# Reshaping a nanobody against a GIY-YIG domain protein

The starting design is a nanobody that sits against a GIY-YIG domain-containing protein from Hyphomicrobiales, with CDR2 mainly on the target's helices and CDR3 along one of its strands. All structures here are computed models, and the binding outcomes are predictions drawn from them rather than measurements.

Target: MNAWVYILASRPDGALFVGTAEDLVGRVYHHRARVPAGFSLGHAMQRLVWYAAFDRVEAAMAFARDLRRRHRHAKVRIIEAMNPDWDDLYPEVT

Starting nanobody: EVQLVESGGGLVQAGDSLRLSCTASGRTLIKDNVAWFRQAPGKEREFVSVINELLEYTDYADSVRGRFSISADSAKNTVYLQMNSLKPEDTAVYYCAVTPSHRLSGIRDANKYPHWGQGTQVTVSS

The two are predicted to dock like this:
Amino acid sequence: MNAWVYILASRPDGALFVGTAEDLVGRVYHHRARVPAGFSLGHAMQRLVWYAAFDRVEAAMAFARDLRRRHRHAKVRIIEAMNPDWDDLYPEVT
Amino acid sequence: EVQLVESGGGLVQAGDSLRLSCTASGRTLIKDNVAWFRQAPGKEREFVSVINELLEYTDYADSVRGRFSISADSAKNTVYLQMNSLKPEDTAVYYCAVTPSHRLSGIRDANKYPHWGQGTQVTVSS
Repeated sequence: MNAWVYILASRPDGALFVGTAEDLVGRVYHHRARVPAGFSLGHAMQRLVWYAAFDRVEAAMAFARDLRRRHRHAKVRIIEAMNPDWDDLYPEVT
Repeated sequence: EVQLVESGGGLVQAGDSLRLSCTASGRTLIKDNVAWFRQAPGKEREFVSVINELLEYTDYADSVRGRFSISADSAKNTVYLQMNSLKPEDTAVYYCAVTPSHRLSGIRDANKYPHWGQGTQVTVSS
């Protein structure tokens, strides 16, 4: 029973999006791929900059809700502890 | 190299409290998943509690939830397990373990932890 919390960024130190998924790779693929009208490949939220696996969906959802409430600098600290250069981590999860 | 030293075990009566400590050297614990496991004679190691201070995440086994509390003191590179309302079934050797990972899956699985302390005995008499 796997679930994930992840953070997308528009660029290093850019805009941040906190999401949850049961299939991290598939969910991030949809963010990166061209999808129905209204979404573009130049879109800001394509860079996977942080993720964590959870044993339970409800634990991931609770963590994501808490993470969304935290100030930006707390999210940045979490990102940079794992990923100091804000690299796109998508290749390493595929 | 990570070295973990547990302390605070002993012999107590049912209903008493104990506080266990796990102090690390060779690694700062703030980014790690730091867990307590216990092993009673003739039984497998059992997950007790885990903390990740950076992520502000804690979890507990159902058998100890509400009675045990895990915390950290970053200045002392130490994780504590406060054990209240102790019962004879809490009798075990308690181990501190660390996995240097941002992952919160499998953190209840002893096989995911490469680093372990020597253990400290807790005995609760009725």

Numbering is sequential along each chain, not by an antibody scheme. In CDR2, Leu54 and Leu55 both lean on target Ile78. In CDR3, Leu104 and Ser105 form backbone-to-backbone hydrogen bonds with target Ala53. Each step changes the best nanobody so far, called the baseline.

## 1. Leu104Ile/Ser105Arg/Gly106Lys

Besides bonding to the strand, binder Leu104 and Ser105 touch target Phe54, while Gly106 makes a backbone hydrogen bond to target Asp55. The variant is predicted to bind far more loosely than the baseline. No reliable pose emerges. Two long, positive side chains may disturb the strand pairing, though the three changes cannot be separated.

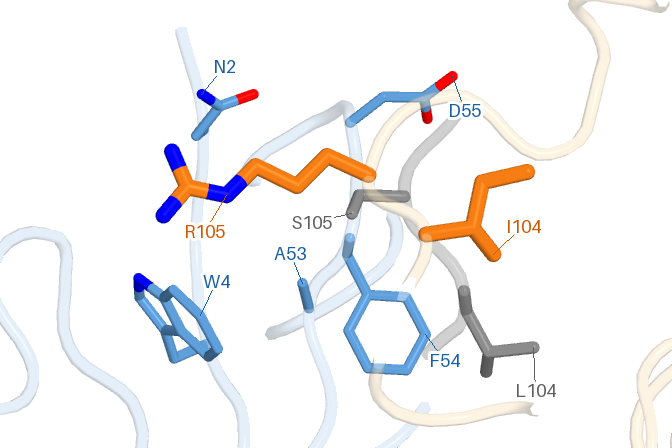
Ser105Arg and Leu104Ile near target Ala53, Phe54 and Asp55, with old side chains gray, new ones orange and target residues blue. These views use one predicted model apiece and draw its polar contacts as dashes; the text goes by what most predictions agree on, which may be fewer bonds.

## 2. Leu55Ile/Asp59Ser

In CDR2, Leu55 rests against target Phe63 and Ile78, and Asp59 grazes target Arg56. Binding-wise, the variant is predicted to be severely impaired. Its placement is uncertain. Isoleucine is as hydrophobic as leucine but branches closer to the backbone, so it may fit this patch poorly.

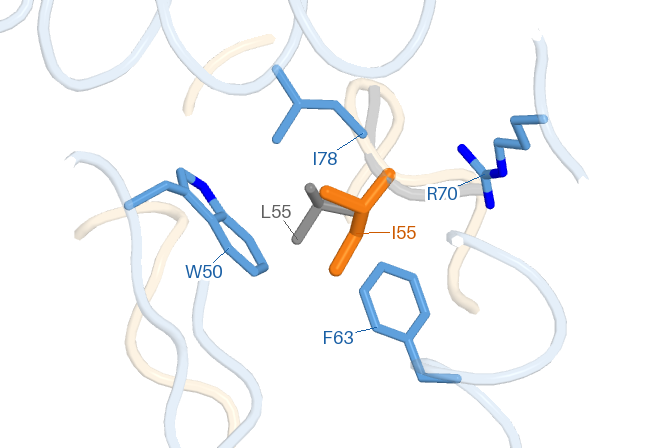
Leu55Ile beside target Trp50, Phe63, Arg70 and Ile78.

## 3. Leu104Tyr/Lys112Ala

In CDR3, Leu104 lies against target Phe54, while Lys112 has no lasting target contact. In terms of predicted binding, this pair is a setback. The model settles on no clear pose; perhaps tyrosine's ring is too bulky beside the strand.

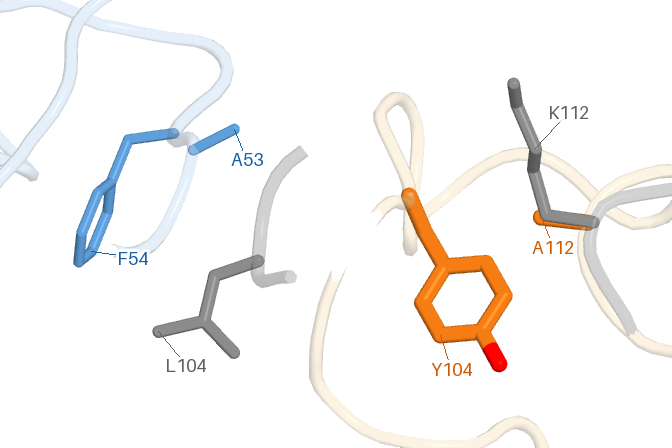
Leu104Tyr/Lys112Ala laid onto the baseline pose, with target Ala53 and Phe54.

## 4. Gly106Ile/Lys112Ala

Lys112Ala now accompanies a change at binder Gly106, whose backbone bonds to target Asp55. If the nanobody takes on both, its engagement is expected to be enhanced, and they enter the baseline.

Neither new residue steadily touches the target, but binder Leu104 gains contact with target Ala52, and binder Arg108 forms a salt bridge with target Asp55. Replacing flexible glycine may help indirectly by restraining the loop, although neither change is tested alone.

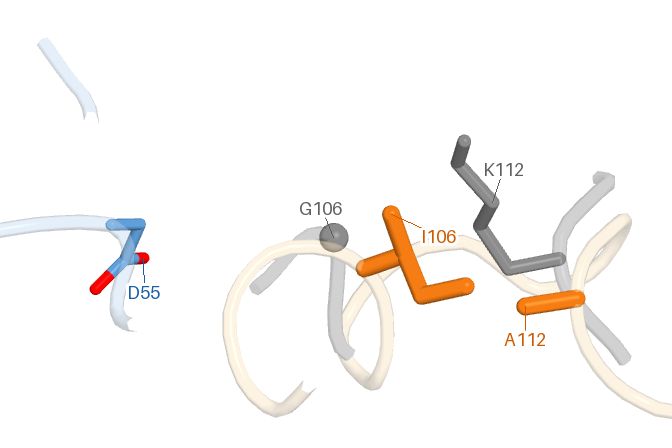
Gly106Ile/Lys112Ala with target Asp55.

## 5. Leu104Ile/Arg108Tyr

Binder Leu104 touches target Ala52 and Phe54. Binder Arg108 pairs with target Asp55 but also sits near the target's positive Arg56. The modelled binding is far looser than the baseline's, with no dependable pose. Tyrosine gives up the salt bridge along with the repulsion, and Leu104Ile, shared with step 1, may itself fit badly.

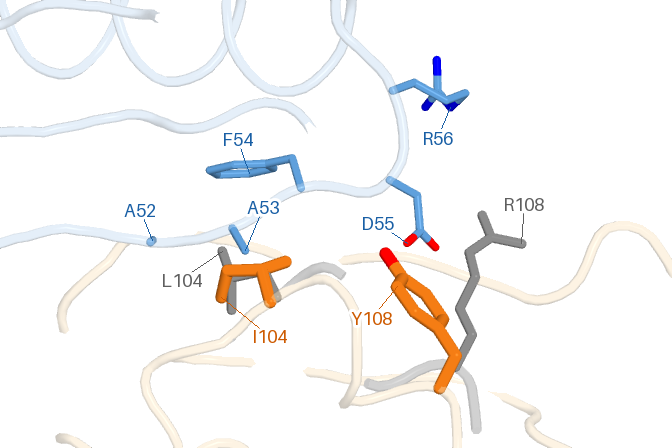
Leu104Ile/Arg108Tyr along target residues Ala52 to Arg56.

## 6. Tyr57Lys/Ser105Gly

Binder Tyr57 nestles against target Phe54 and Phe63, while binder Ser105 follows the target from Ala53 to Asp55. Binding-wise, the prediction is a large loss. The complex is poorly defined. Lysine is probably a poor substitute among aromatic rings, and glycine may slacken the paired backbone.

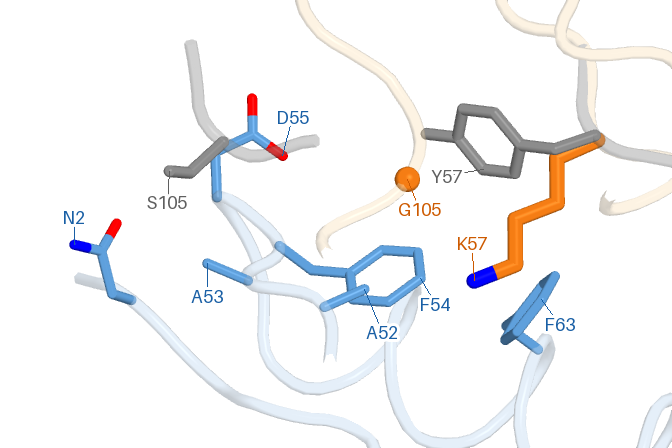
Tyr57Lys/Ser105Gly laid onto the baseline pose, near target Ala53, Phe54 and Phe63.

## 7. Leu54Phe/Arg108Asp

Binder Leu54 leans on the target helix at Arg77 and Ile78, and binder Arg108 bridges to target Asp55. In terms of predicted binding, the pair falls far behind the baseline. No trustworthy pose shows why, but phenylalanine may crowd the helix, and aspartate could repel target Asp55.

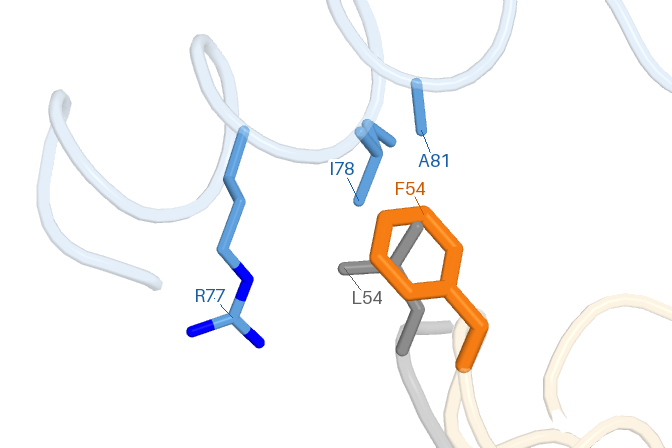
Leu54Phe beside target Arg77, Ile78 and Ala81.

## 8. Leu55Glu/Asp59Asn

Binder Leu55 covers target Phe63 and Ile78, and in this baseline binder Asp59 forms a salt bridge with target Arg56. With these changes, engagement is expected to be greatly impaired. The nanobody finds no convincing position. Placing a charge on a hydrophobic patch is probably costly, as is neutralizing half of an ion pair.

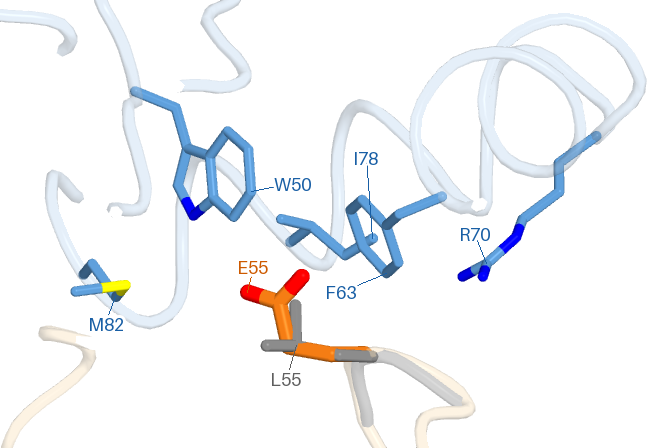
Leu55Glu laid onto the baseline pose, among target Trp50, Phe63 and Ile78.

## 9. Leu54Tyr/His102Ser

Binder Leu54 meets target Arg77 and Ile78. In CDR3, His102 hydrogen-bonds to target Tyr51 and touches target Met82. The variant is computed to bind much more loosely, and its pose is unresolved. Serine may be too short to keep histidine's contacts, while tyrosine again puts a large ring by the helix.

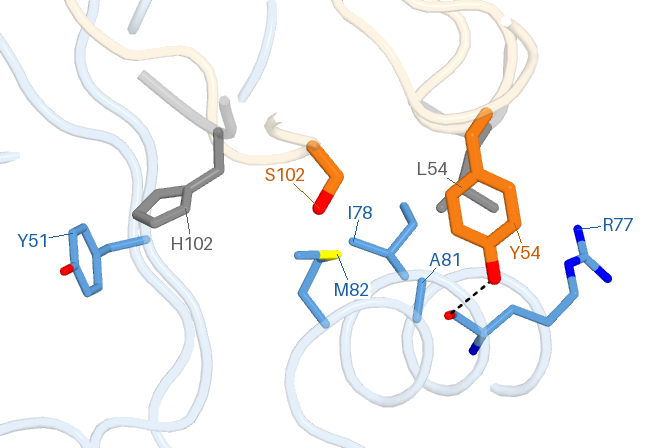
Leu54Tyr/His102Ser with target Tyr51, Arg77, Ile78 and Met82.

## 10. Glu56Gly/His102Arg

Binder Glu56 touches target Arg70 and lies near the target's like-charged Asp66; binder His102 sits against target Tyr51 and Met82. Binding-wise, this variant is predicted to suffer heavily. It has no clear placement. Any relief of repulsion may be outweighed by a floppier CDR2 or by arginine's poor fit.

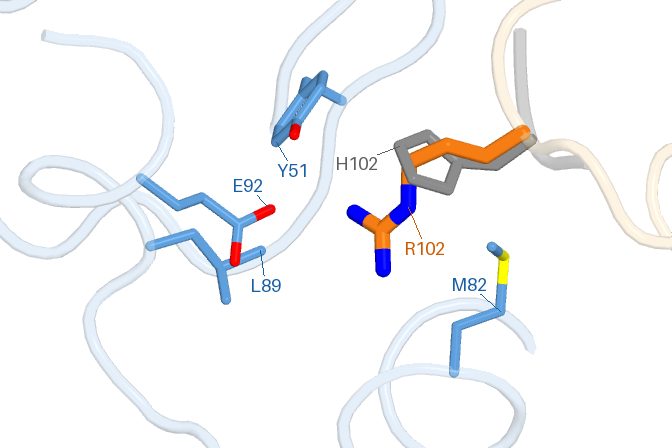
His102Arg near target Tyr51, Met82, Leu89 and Glu92.

## 11. Leu54Phe/His102Lys

This step revisits binder Leu54, on target Arg77 and Ile78, and binder His102, on target Tyr51 and Met82. In terms of binding, it is predicted to be a long way below the baseline. The pose is again unreliable. Either the larger ring or the loss of histidine's contacts could be responsible.

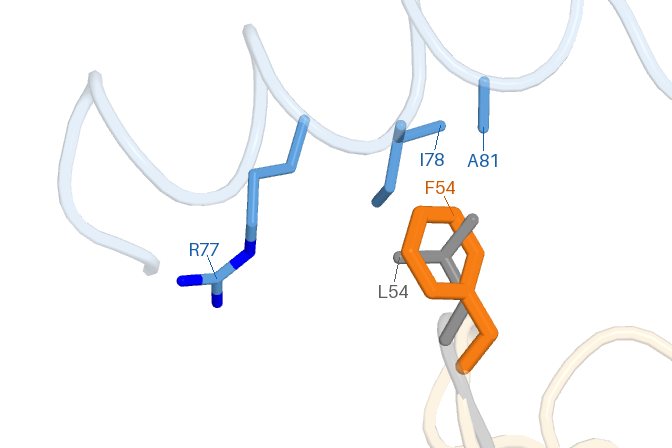
Leu54Phe with target Arg77, Ile78 and Ala81.

## 12. Leu55Thr/Ser105Asp

Binder Leu55 contacts target Phe63 and Ile78, and binder Ser105 pairs with target Ala53. If the nanobody adopts both changes, its engagement is expected to weaken sharply. No firm pose results. Threonine, smaller and more polar than leucine, probably covers the hydrophobic patch poorly.

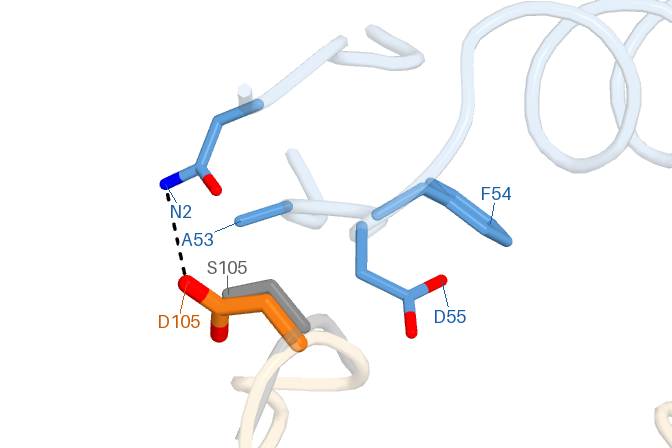
Ser105Asp near target Asn2, Ala53, Phe54 and Asp55.

## 13. Leu54Ile/Ser105Asp

The same change beside the strand is now paired with one at binder Leu54, which touches target Arg77 and Ile78. Predicted binding is on par with the baseline, which stays in place.

Both new residues keep the old contacts. Elsewhere, binder Arg108 loses its bridge to target Asp55, while binder Glu56 escapes target Asp66, effects that may offset each other. Since Ser105Asp is tolerated here, Leu55Thr is the likelier culprit in step 12.

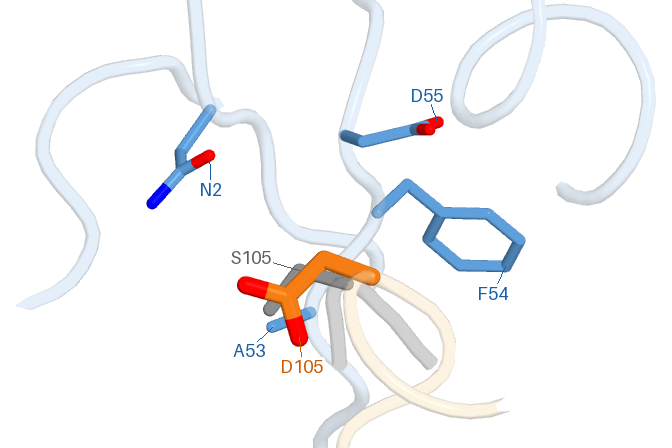
Ser105Asp alongside target Asn2, Ala53, Phe54 and Asp55.

## 14. Leu104Pro/Ser105Ile

Binder Leu104 and Ser105 both bond to the backbone of target Ala53 and touch target Phe54. Binding-wise, the variant is predicted to be greatly improved, and it becomes the baseline.

The pose shifts. Pro104 keeps a backbone bond to target Ala53 and presses on target Ala52 and Met82, while Ile105 reaches target Met1. Binder Leu54 moves from target Arg77 and Ile78 to Ala81, whose backbone gains a hydrogen bond from binder Lys31. Binder Arg103 meets target Tyr51.

Proline restricts the backbone yet can still accept a hydrogen bond through its carbonyl. It may hold CDR3 in a better-fitting shape, but the credit belongs to the pair.

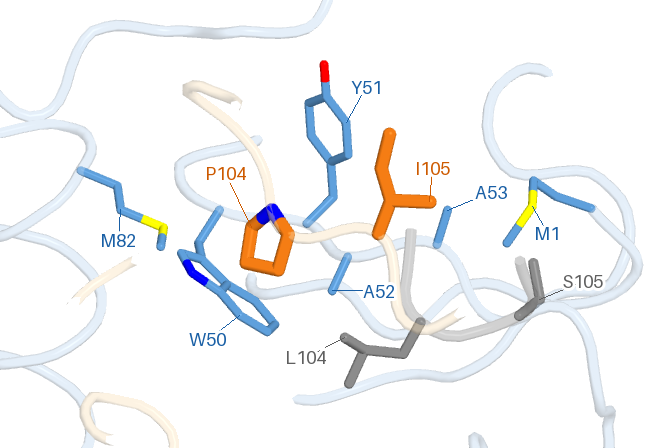
Leu104Pro/Ser105Ile with the old binder laid onto the new pose, near target Met1, Ala52, Ala53 and Met82.

## 15. Asn33Thr/Ile107Ser/Arg108Glu

Asn33, in CDR1, has no steady target contact. Binder Ile107 touches target Met1 and Asp55, and binder Arg108 remains near the target's positive Arg56. In terms of predicted binding, the trio is an improvement and is carried forward.

Ser107 hydrogen-bonds to target Asp55. Glu108 keeps a backbone bond to that residue and forms a salt bridge with target Arg56, while Thr33 still makes no lasting contact. Turning repulsion into attraction and adding a polar partner plausibly explain the gain together.

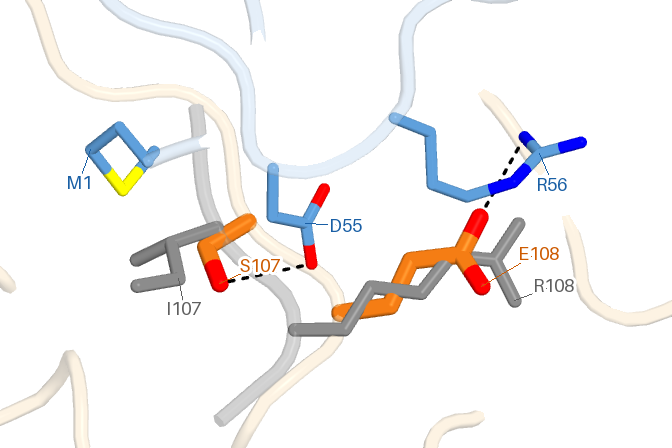
Arg108Glu and Ile107Ser with target Met1, Asp55 and Arg56.

## 16. Ser101Asn/Ile105Val

Binder Ser101 only brushes target Met82, and binder Ile105 rests on target Met1. With these changes, engagement is expected to be preserved, so the baseline stands. Asn101 and Val105 make the same contacts, suggesting some tolerance for modest changes in size.

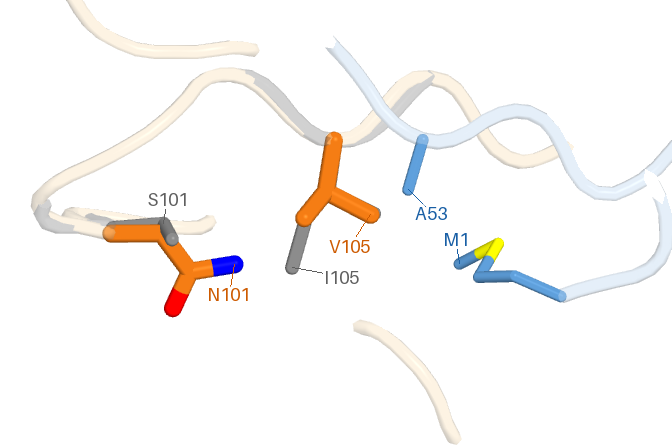
Ile105Val and Ser101Asn with target Met1 and Ala53.

## What the target wants

The best design comes from step 15 and is predicted to bind far better than the start. It carries Asn33Thr/Leu104Pro/Ser105Ile/Gly106Ile/Ile107Ser/Arg108Glu/Lys112Ala.

Final nanobody: EVQLVESGGGLVQAGDSLRLSCTASGRTLIKDTVAWFRQAPGKEREFVSVINELLEYTDYADSVRGRFSISADSAKNTVYLQMNSLKPEDTAVYYCAVTPSHRPIISEDANAYPHWGQGTQVTVSS

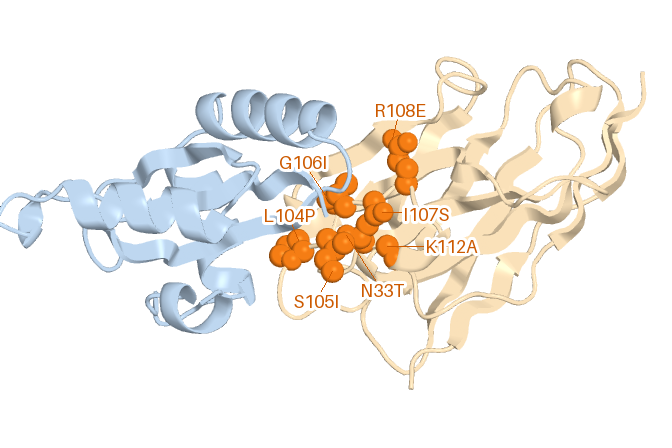
The final complex, with the target pale blue, the nanobody pale orange and side chains that differ from the start as orange spheres.

In CDR2, the predictions favor an aliphatic residue at 54 against the target helix, leucine at 55 on target Trp50, Phe63 and Ile78, and tyrosine at 57 on target Phe54 and Phe63. Around this hydrophobic core, binder Glu56 and Asp59 pair with target Arg77 and Arg56, respectively.

In CDR3, they favor Pro104 followed by branched hydrophobic residues at 105 and 106, with backbone bonds to target Ala53 and Asp55. A small hydrogen-bond donor at 107 and glutamate at 108 complement target Asp55 and Arg56, while binder Arg103 lies on target Tyr51 and bridges to target Glu92.

The predictions discourage aromatic rings at binder position 54, isoleucine or tyrosine at 104, and replacing Leu55, Tyr57 or His102. Each of those changes is tested only alongside others, so these cautions remain inferences.